Biochemist: A glutamine sits in a loop of our target, just ahead of a proline and two acidic residues. The target is PpsA, a type I polyketide synthase of phthiocerol synthesis, from Cyanophyceae, and the binder is an antibody Fv.

The target sequence, possibly a single domain: MNQSTHNPNAIKSYSVEEIEAWLVSQIAEQLSVQPDEIDVKEPLDSYGLDSAQAMMLANKAENFLGFSLSPMLLWHYPTIASLSKRLIEDLEGSESEIFQI

The starting design: VH: QVQLVQSGAEVKKPGASVKVSCKASGYTFTRETINWMRQAPGQGLEWMGWIYVPGGITTYADKFQGRVTFTLDTSISTAYMELSRLRSDDTAVYYCARYERTGTSRRSGLAIWGQGTLVTVSS VL: DVVMTQSPLSLPVTLGQPASISCRSSQSLVRFNGKSRLHWYLQKPGQSPQLLIYLASNRASGVPDRFSGSGSGTDFTLKISRVEAEDVGVYYCMQDVNERITFGQGTKLEIK

This is the structural model for those sequences.
């Protein structure tokens, strides 16, 4: 081991729960509601996000996690719970191939 | 079973600060929002803002912006409300409250309230 | 902010008689799911507020069925079919259609 216990380049290992909480807070901000109104198991289209809000969420996710949210990804992973699992896989370097755009 | 237990009454002088605690009992803080209200003697309920436990994200009512700060100590499942530059008209009972998280897909109203904390501001 | 206006602000009632409290909001409380985010609370003397009615018309657990709520959009009513002595206190409507909660001014119900 040639690194100290400091790990300045370590990407924080996110849990699914942490990604879910982040997505909840962002969606709640877009909808102007308190975050505990957002159910991670409800389809995202049930909240009435318009395309501008979805793009803003995707841009914020790109900055936070290092990759964007495509509308096609939401088609395949339509809940915060399912999307969070997919984002964890992508973040950990799993070659989930499928950003079919 | 699920309760919010608040700190005891406080007497403060104008210009001081007060910090009211709100401790979760019967559960551990997770994905919830704590709302703060106050009620001056003989007056109605006034919302002060909320804090979301994950990340400590806050919203403050415009009237209190700049004087109130909500914080958390998740290790002891406790939320705090600090109000600074106290004035005599800040004399009130301060409440924390949360929504019940049930099997429904939507929140009910604010169902779980702390017992209230009387803060008296007098010269 | 959404302004909530209650009427009347003082409500003396004879025991056993019905009571009705009105709440009006300055803007619609309907979410895109069709439900109105309007709630009613009773604050008995010396107590914390207690939830009576949520989402305009649903009784909270343990609330007697003499309490009922109705209305949608901007106009809401709380009714007590037969007032009892334990119903004395201040009634508040509250909206949380968005992240910023507002309360009505309160209606003080008392037995005359």
């Amino acid at each position: 081991m040639n690194q100290s216990t400091h790990n300045p380049n370590a990407i924080k290992s996110y849990s699914v729960e942490e990604i879910e909480a982040w997505l909840v807070s962002q969606i709640a901000e877009q909808l102007s509601v308190q975050p505990d109104e957002i159910d991670v198991k409800e389809p995202l289209d049930s909240y009435g996000l318009d395309s501008a809000q979805a793009m803003m969420l995707a841009n914020k996710a790109e900055n936070f996690l290092g990759f964007s949210l495509s509308p096609m990804l939401l088609w395949h992973y339509p809940t915060i719970a399912s999307l969070s699992k997919r984002l964890i896989e992508d973040l950990e370097g799993s070659e989930s191939e499928i950003f079919q755009i | 079973q699920v309760q919010l237990v608040q700190s005891g009454a406080e007497v403060k002088k104008p210009g001081a600060s007060v910090k009211v605690s709100c401790k979760a009992s019967g559960y551990t803080f997770t994905r919830e929002t704590i709302n703060w209200m106050r009620q001056a003697p003989g007056q109605g309920l006034e919302w002060m803002g909320w804090i979301y436990v994950p990340g400590g994200i806050t919203t403050y009512a415009d009237k209190f912006q700049g004087r109130v700060t909500f914080t958390l100590d998740t290790s002891i499942s406790t939320a705090y409300m600090e109000l600074s530059r106290l004035r005599s008209d800040d004399t009130a009972v301060y409440y924390c409250a949360r929504y019940e998280r049930t099997g429904t897909s939507r929140r009910s109203g604010l169902a779980i309230w702390g017992q209230g904390t009387l803060v008296t501001v007098s010269s | 902010d959404v302004v909530m206006t209650q009427s009347p602000l003082s409500l003396p009632v004879t025991l056993g008689q019905p009571a009705s409290i009105s709440c009006r909001s300055s803007q619609s409380l309907v979410r895109f799911n069709g439900k109105s985010r309007l709630h009613w609370y009773l604050q008995k003397p010396g107590q914390s507020p207690q939830l009576l009615i949520y989402l305009a018309s649903n009784r909270a657990s343990g609330v007697p069925d003499r309490f009922s709520g109705s209305g949608s959009g901007t106009d809401f009513t709380l009714k007590i079919s037969r007032v009892e002595a334990e119903d004395v206190g201040v009634y508040y409507c509250m909206q949380d259609v968005n992240e910023r909660i507002t309360f009505g001014q309160g209606t003080k119900l008392e037995i005359k």

How do they meet?

Structural biologist: Numbering sequentially along each chain, that glutamine is Q34, contacted by VH T33, N35, W50 and R107 and by VL E99. VH R107 also forms salt bridges with target D36 and E37. All the structures and binding outcomes here are computed, not measured.

Biochemist: The start is our working design, then. Does VH E32→Y + VH W50→A improve binding, or is it a liability?

Structural biologist: VH E32, in CDR-H1, only grazes target D36, while VH W50, in CDR-H2, lies against target Q34 and P35. The pair is a large predicted liability. No reliable pose emerges. Alanine probably cannot cover the surface the indole did, but either replacement could contribute.

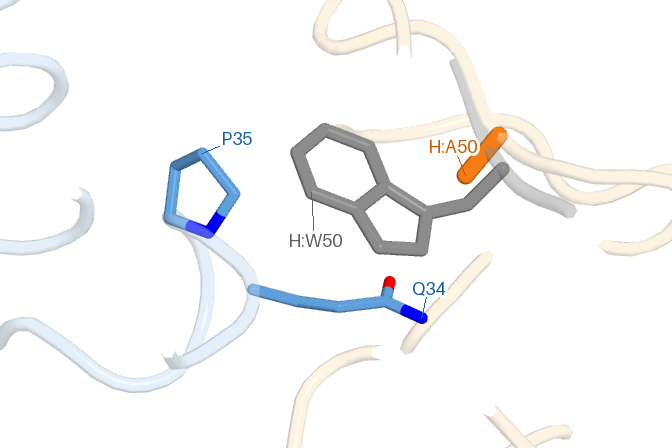
VH W50→A, with the old side chain gray, the new one orange, and target Q34 and P35 blue. Throughout, dashed lines are the polar contacts of just the one model drawn; the description keeps to bonds found in a majority of the models.

Biochemist: Were the binder to carry VH W50→T + VL F32→I, how would it fare?

Structural biologist: Besides that tryptophan, this replaces a CDR-L1 phenylalanine resting on target S46 and Y47. It would likely fare worse than the working design. The binder's placement becomes uncertain. Both aromatic faces give way to smaller, branched side chains, so lost packing is plausible, though I cannot divide the blame.

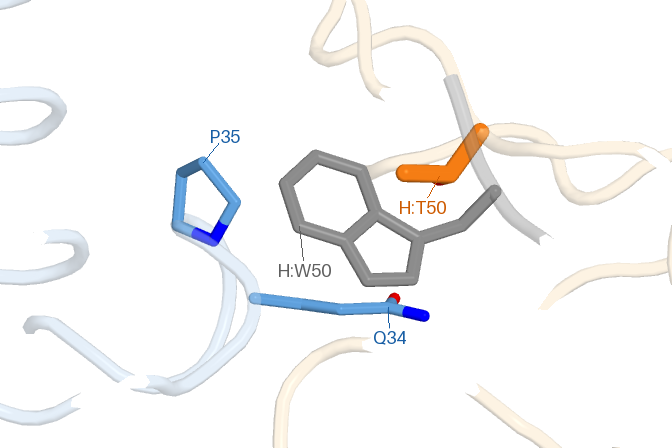
VH W50→T beside target Q34 and P35.

Biochemist: Does VH N35→P weaken the interaction?

Structural biologist: This CDR-H1 asparagine hydrogen-bonds to target Q34. Yes, the predicted interaction weakens. Proline makes no lasting target contact. VH Y99 picks up a hydrogen bond to Q34, but that glutamine loses its packing with VH T33 and its bond to the VL E99 backbone, and VL F32 leaves target S46. Proline lacks the side-chain amide and may also distort the surrounding pocket.

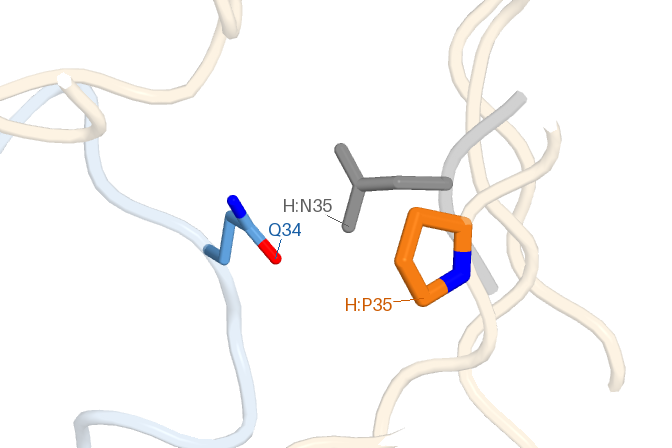
VH N35→P beside target Q34.

Biochemist: If VH Y99→M + VL E99→V went in, would the complex be more or less stable?

Structural biologist: VH Y99, in CDR-H3, brushes target Q34 and D36. VL E99, in CDR-L3, lies against target S32 and V33, and its backbone hydrogen-bonds to S32 and Q34. Less stable, by prediction, with no dependable pose. Branched valine might disturb that backbone pairing, or methionine might fill the tyrosine's space poorly.

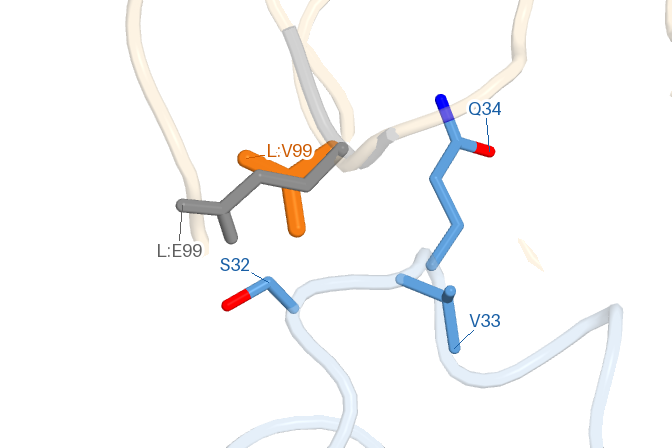
VL E99→V beside target S32, V33 and Q34.

Biochemist: Does the VH W50→Q variant bind more tightly than the working design?

Structural biologist: Here only the tryptophan covering target Q34 and P35 changes. No, it is predicted to bind far less tightly. There is no trustworthy pose to inspect, but the loss belongs to this position. Proline rings pack well against aromatic faces, and a need for such a face would fit the alanine and threonine variants too.

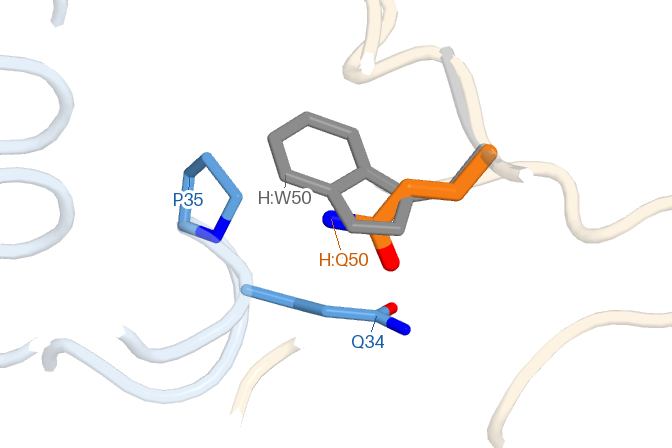
VH W50→Q, laid onto the earlier design's pose, beside target Q34 and P35.

Biochemist: Is VH Y52→W an improvement or a liability?

Structural biologist: This CDR-H2 tyrosine sits against target V24 and P35. The replacement improves predicted binding and enters the working design. Tryptophan keeps both contacts and reaches target S25, although VL E99 stops packing against target S32. The larger ring probably covers more of the helix surface.

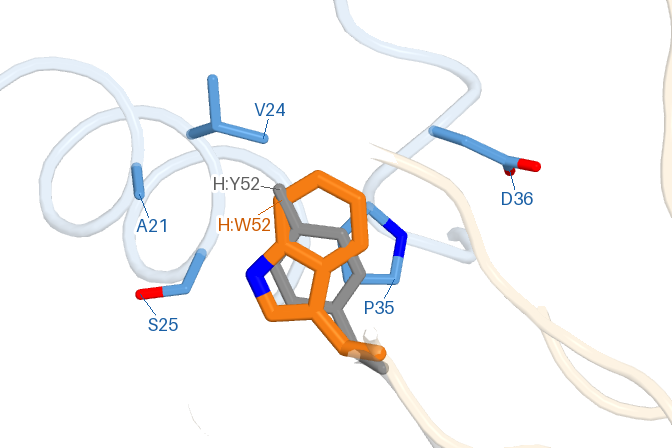
VH Y52→W among target A21, V24, S25, P35 and D36.

Biochemist: How would that design fare with VH R31→Q + VL F32→V?

Structural biologist: VH R31, in CDR-H1, forms a salt bridge with target E20 and hydrogen-bonds to the backbone of target E17. VL F32 rests on target S46 and Y47. Likely on par, so the working design stays. The glutamine merely skims target D36, the valine finds no regular partner, and VL E99 regains its packing against target S32. The lost contacts appear dispensable, at least in this combination.

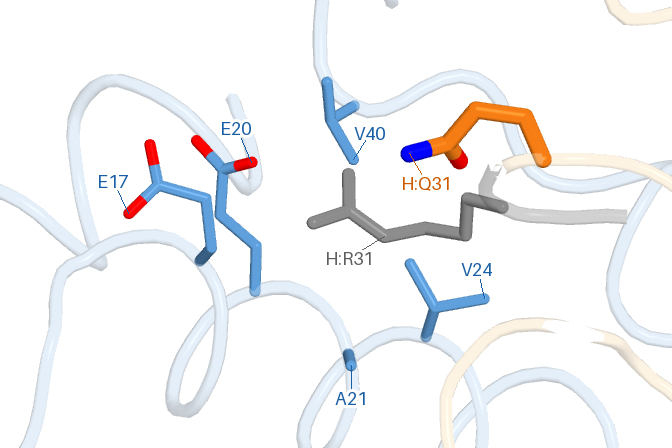
VH R31→Q near target E17, E20, A21, V24 and V40.

Biochemist: Does VL N98→T weaken the interaction?

Structural biologist: This CDR-L3 asparagine has only glancing contact with target S32. No, the modelled interaction is essentially unaffected, and the replacement is not kept. Threonine touches S32 just as lightly, while neighboring VL E99 packs against it again. The position probably contributes little directly.

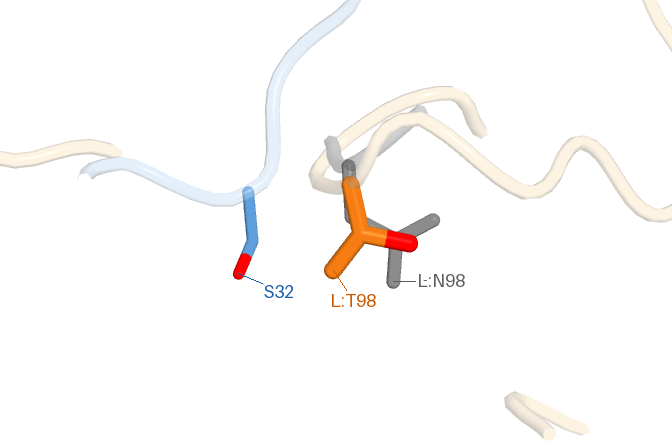
VL N98→T beside target S32.

Biochemist: With VH R31→V, would the complex be more or less stable?

Structural biologist: That is again the arginine reaching target E17 and E20. The complex is expected to be less stable. Valine only grazes target D36, and VH R107 loses its salt bridge to that aspartate. The glutamine variant also gave up the E17 and E20 contacts without a net cost, so their loss is an incomplete explanation. Valine may instead unsettle the arrangement around D36.

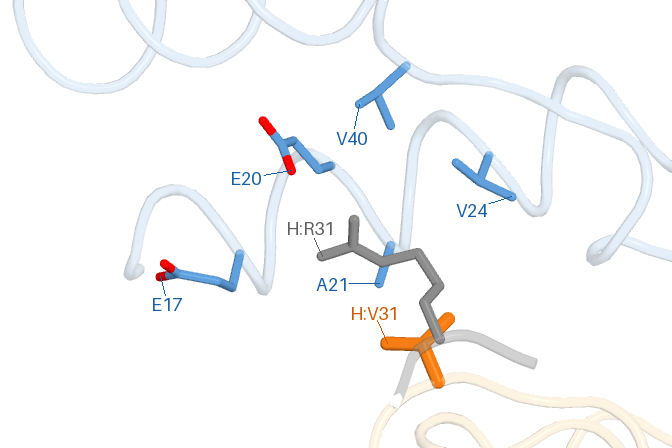
VH R31→V near target E17, E20, A21, V24 and V40.

Biochemist: Does the VH E32→H + VH Y99→Q variant bind more tightly?

Structural biologist: Both original residues lightly touch target D36, and the tyrosine also brushes target Q34. No, far less tightly in the prediction, and without a credible pose. Such faint contacts don't explain so large a loss. One or both residues may support the shape of the binding loops.

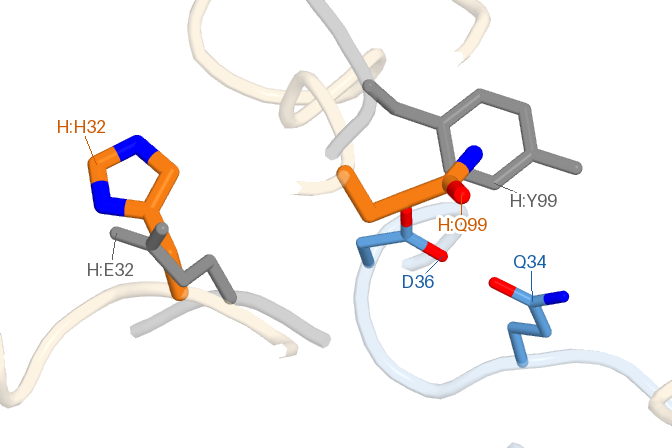
VH E32→H + VH Y99→Q beside target Q34 and D36.

Biochemist: Does VH T33→H help binding, or is it a liability?

Structural biologist: In the working design, this CDR-H1 threonine hydrogen-bonds to target Q34 and D36, and also holds D36 through packing and a backbone hydrogen bond. Histidine is a severe predicted liability. No convincing bound arrangement remains. I infer that a small hydroxyl-bearing side chain fits this close, polar spot, whereas an imidazole crowds it.

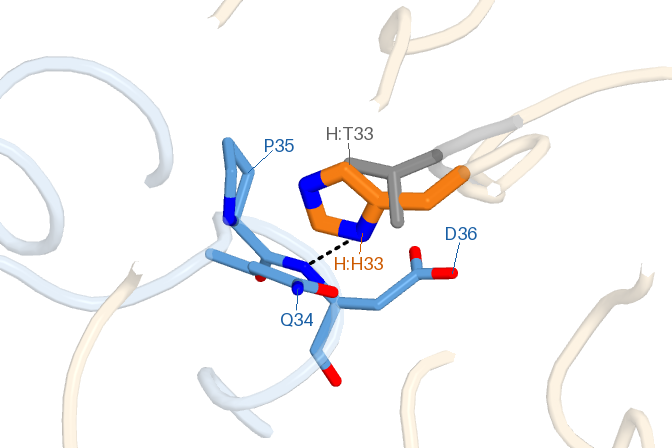
VH T33→H beside target Q34, P35 and D36.

Biochemist: Were the binder to carry VH Y99→F + VH R106→Y, how would it compare?

Structural biologist: Both are in CDR-H3, where the tyrosine skims target Q34 and D36 and the arginine has no consistent target partner. Likely better, and both replacements join the working design. The new residues touch the target no more than the old ones. Elsewhere, VH S105 gains a hydrogen bond to target E42, and VH R107 gains packing and a hydrogen bond with Q34, while VH T33 loses its backbone bond to D36. The benefit looks indirect, perhaps a resettling of the loop, and this variant alone cannot assign it to either replacement.

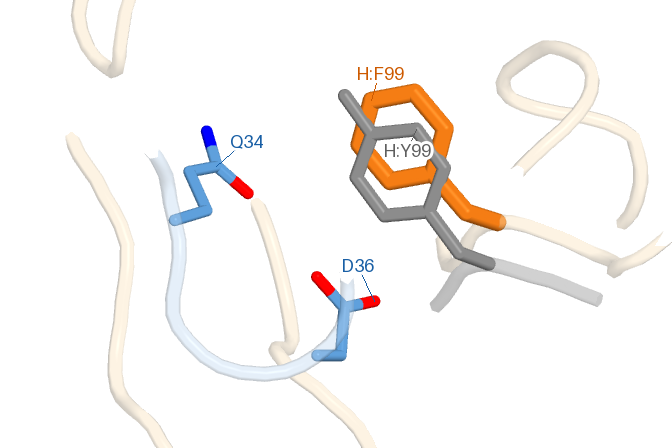
VH Y99→F beside target Q34 and D36.

Biochemist: Does VH F99→L + VH R101→Y weaken the interaction?

Structural biologist: The phenylalanine lightly touches target Q34 and D36, and VH R101, also in CDR-H3, hydrogen-bonds to the D36 backbone. Yes, the predicted interaction weakens greatly. Leucine packs against D36 and VH T33 recovers its backbone bond there, but the tyrosine hardly reaches it, and VH R107 stops packing against Q34. Losing the aromatic ring could matter, as could losing a hydrogen bond and a positive charge beside an acidic patch.

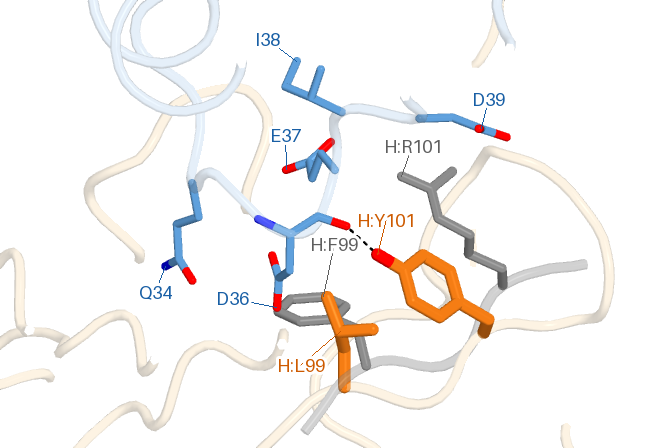
VH F99→L + VH R101→Y near target Q34, D36, E37, I38 and D39.

Biochemist: If VH G55→L went in, would the complex be more or less stable?

Structural biologist: This CDR-H2 glycine has no persistent contact with the target. More stable, by prediction, so the working design takes it. Leucine settles against target A21, probably extending the nonpolar patch that VH W52 presents to the helix.

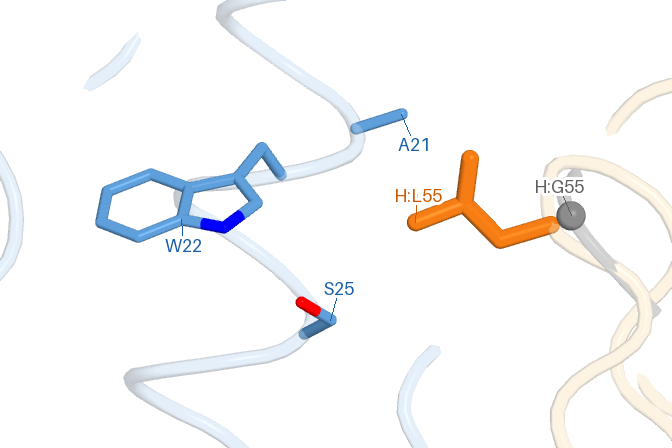
VH G55→L beside target A21, W22 and S25.

Biochemist: Does the VH Y106→R variant bind more tightly?

Structural biologist: This restores the original arginine in place of a tyrosine with no settled target contact. No, it is predicted to bind about as tightly, so tyrosine stays. Arginine now forms salt bridges with target D36 and E37 and packs against E37, but the cost of stripping water from those charges may offset the gain. The neutral reversal also suggests that VH Y99→F supplied the earlier benefit, although the background now differs.

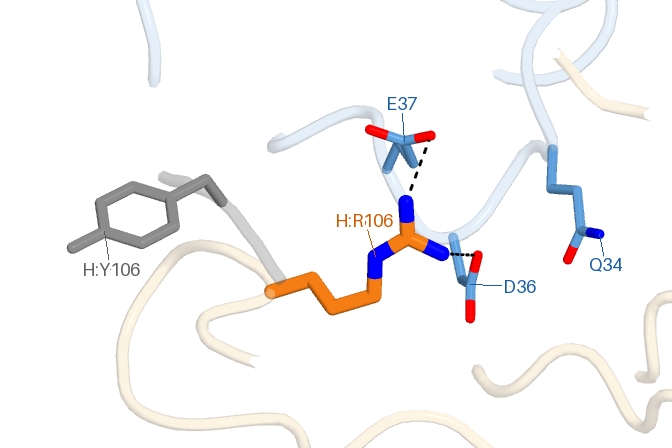
VH Y106→R near target Q34, D36 and E37.

Biochemist: Which design comes out best overall?

Structural biologist: The one carrying VH Y52→W + VH G55→L + VH Y99→F + VH R106→Y, with VL unchanged. Its predicted binding is far better than the start's, and its interface is modelled with confidence.

Its sequence: VH: QVQLVQSGAEVKKPGASVKVSCKASGYTFTRETINWMRQAPGQGLEWMGWIWVPLGITTYADKFQGRVTFTLDTSISTAYMELSRLRSDDTAVYYCARFERTGTSYRSGLAIWGQGTLVTVSS VL: DVVMTQSPLSLPVTLGQPASISCRSSQSLVRFNGKSRLHWYLQKPGQSPQLLIYLASNRASGVPDRFSGSGSGTDFTLKISRVEAEDVGVYYCMQDVNERITFGQGTKLEIK

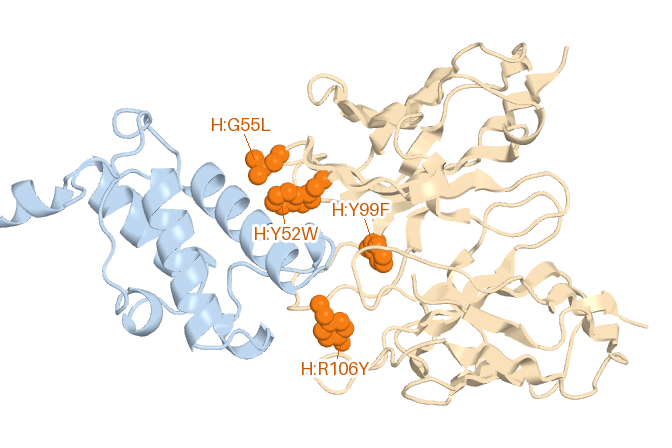
The whole final complex, with the target pale blue, the binder pale orange and the side chains that differ from the start as orange spheres.

Biochemist: So what does this target want from a binder?

Structural biologist: The predictions favor a close fit around target Q34, P35 and D36: a small hydrogen-bonding threonine at VH 33, an amide at VH 35 and tryptophan at VH 50, with the VL E99 backbone paired to target S32. Along the helix bearing target A21, V24 and S25, they favor larger nonpolar side chains, namely tryptophan at VH 52 and leucine at VH 55.

VH R107 meets target D36 and E37, and VL R31 and R37 also pair with E37, despite the like charge of VL D96 nearby. Another arginine at VH 106 adds no predicted benefit. Phenylalanine at VH 99 and arginine at VH 101 look worth keeping, though that evidence comes from paired replacements.

The predictions argue against shrinking VH W50, or placing histidine at VH 33, proline at VH 35 or valine at VH 31. They also counsel care with lightly touching residues, since every variant that removes the aromatic ring at VH 99 or replaces VH E32 fares worse, albeit always alongside another change.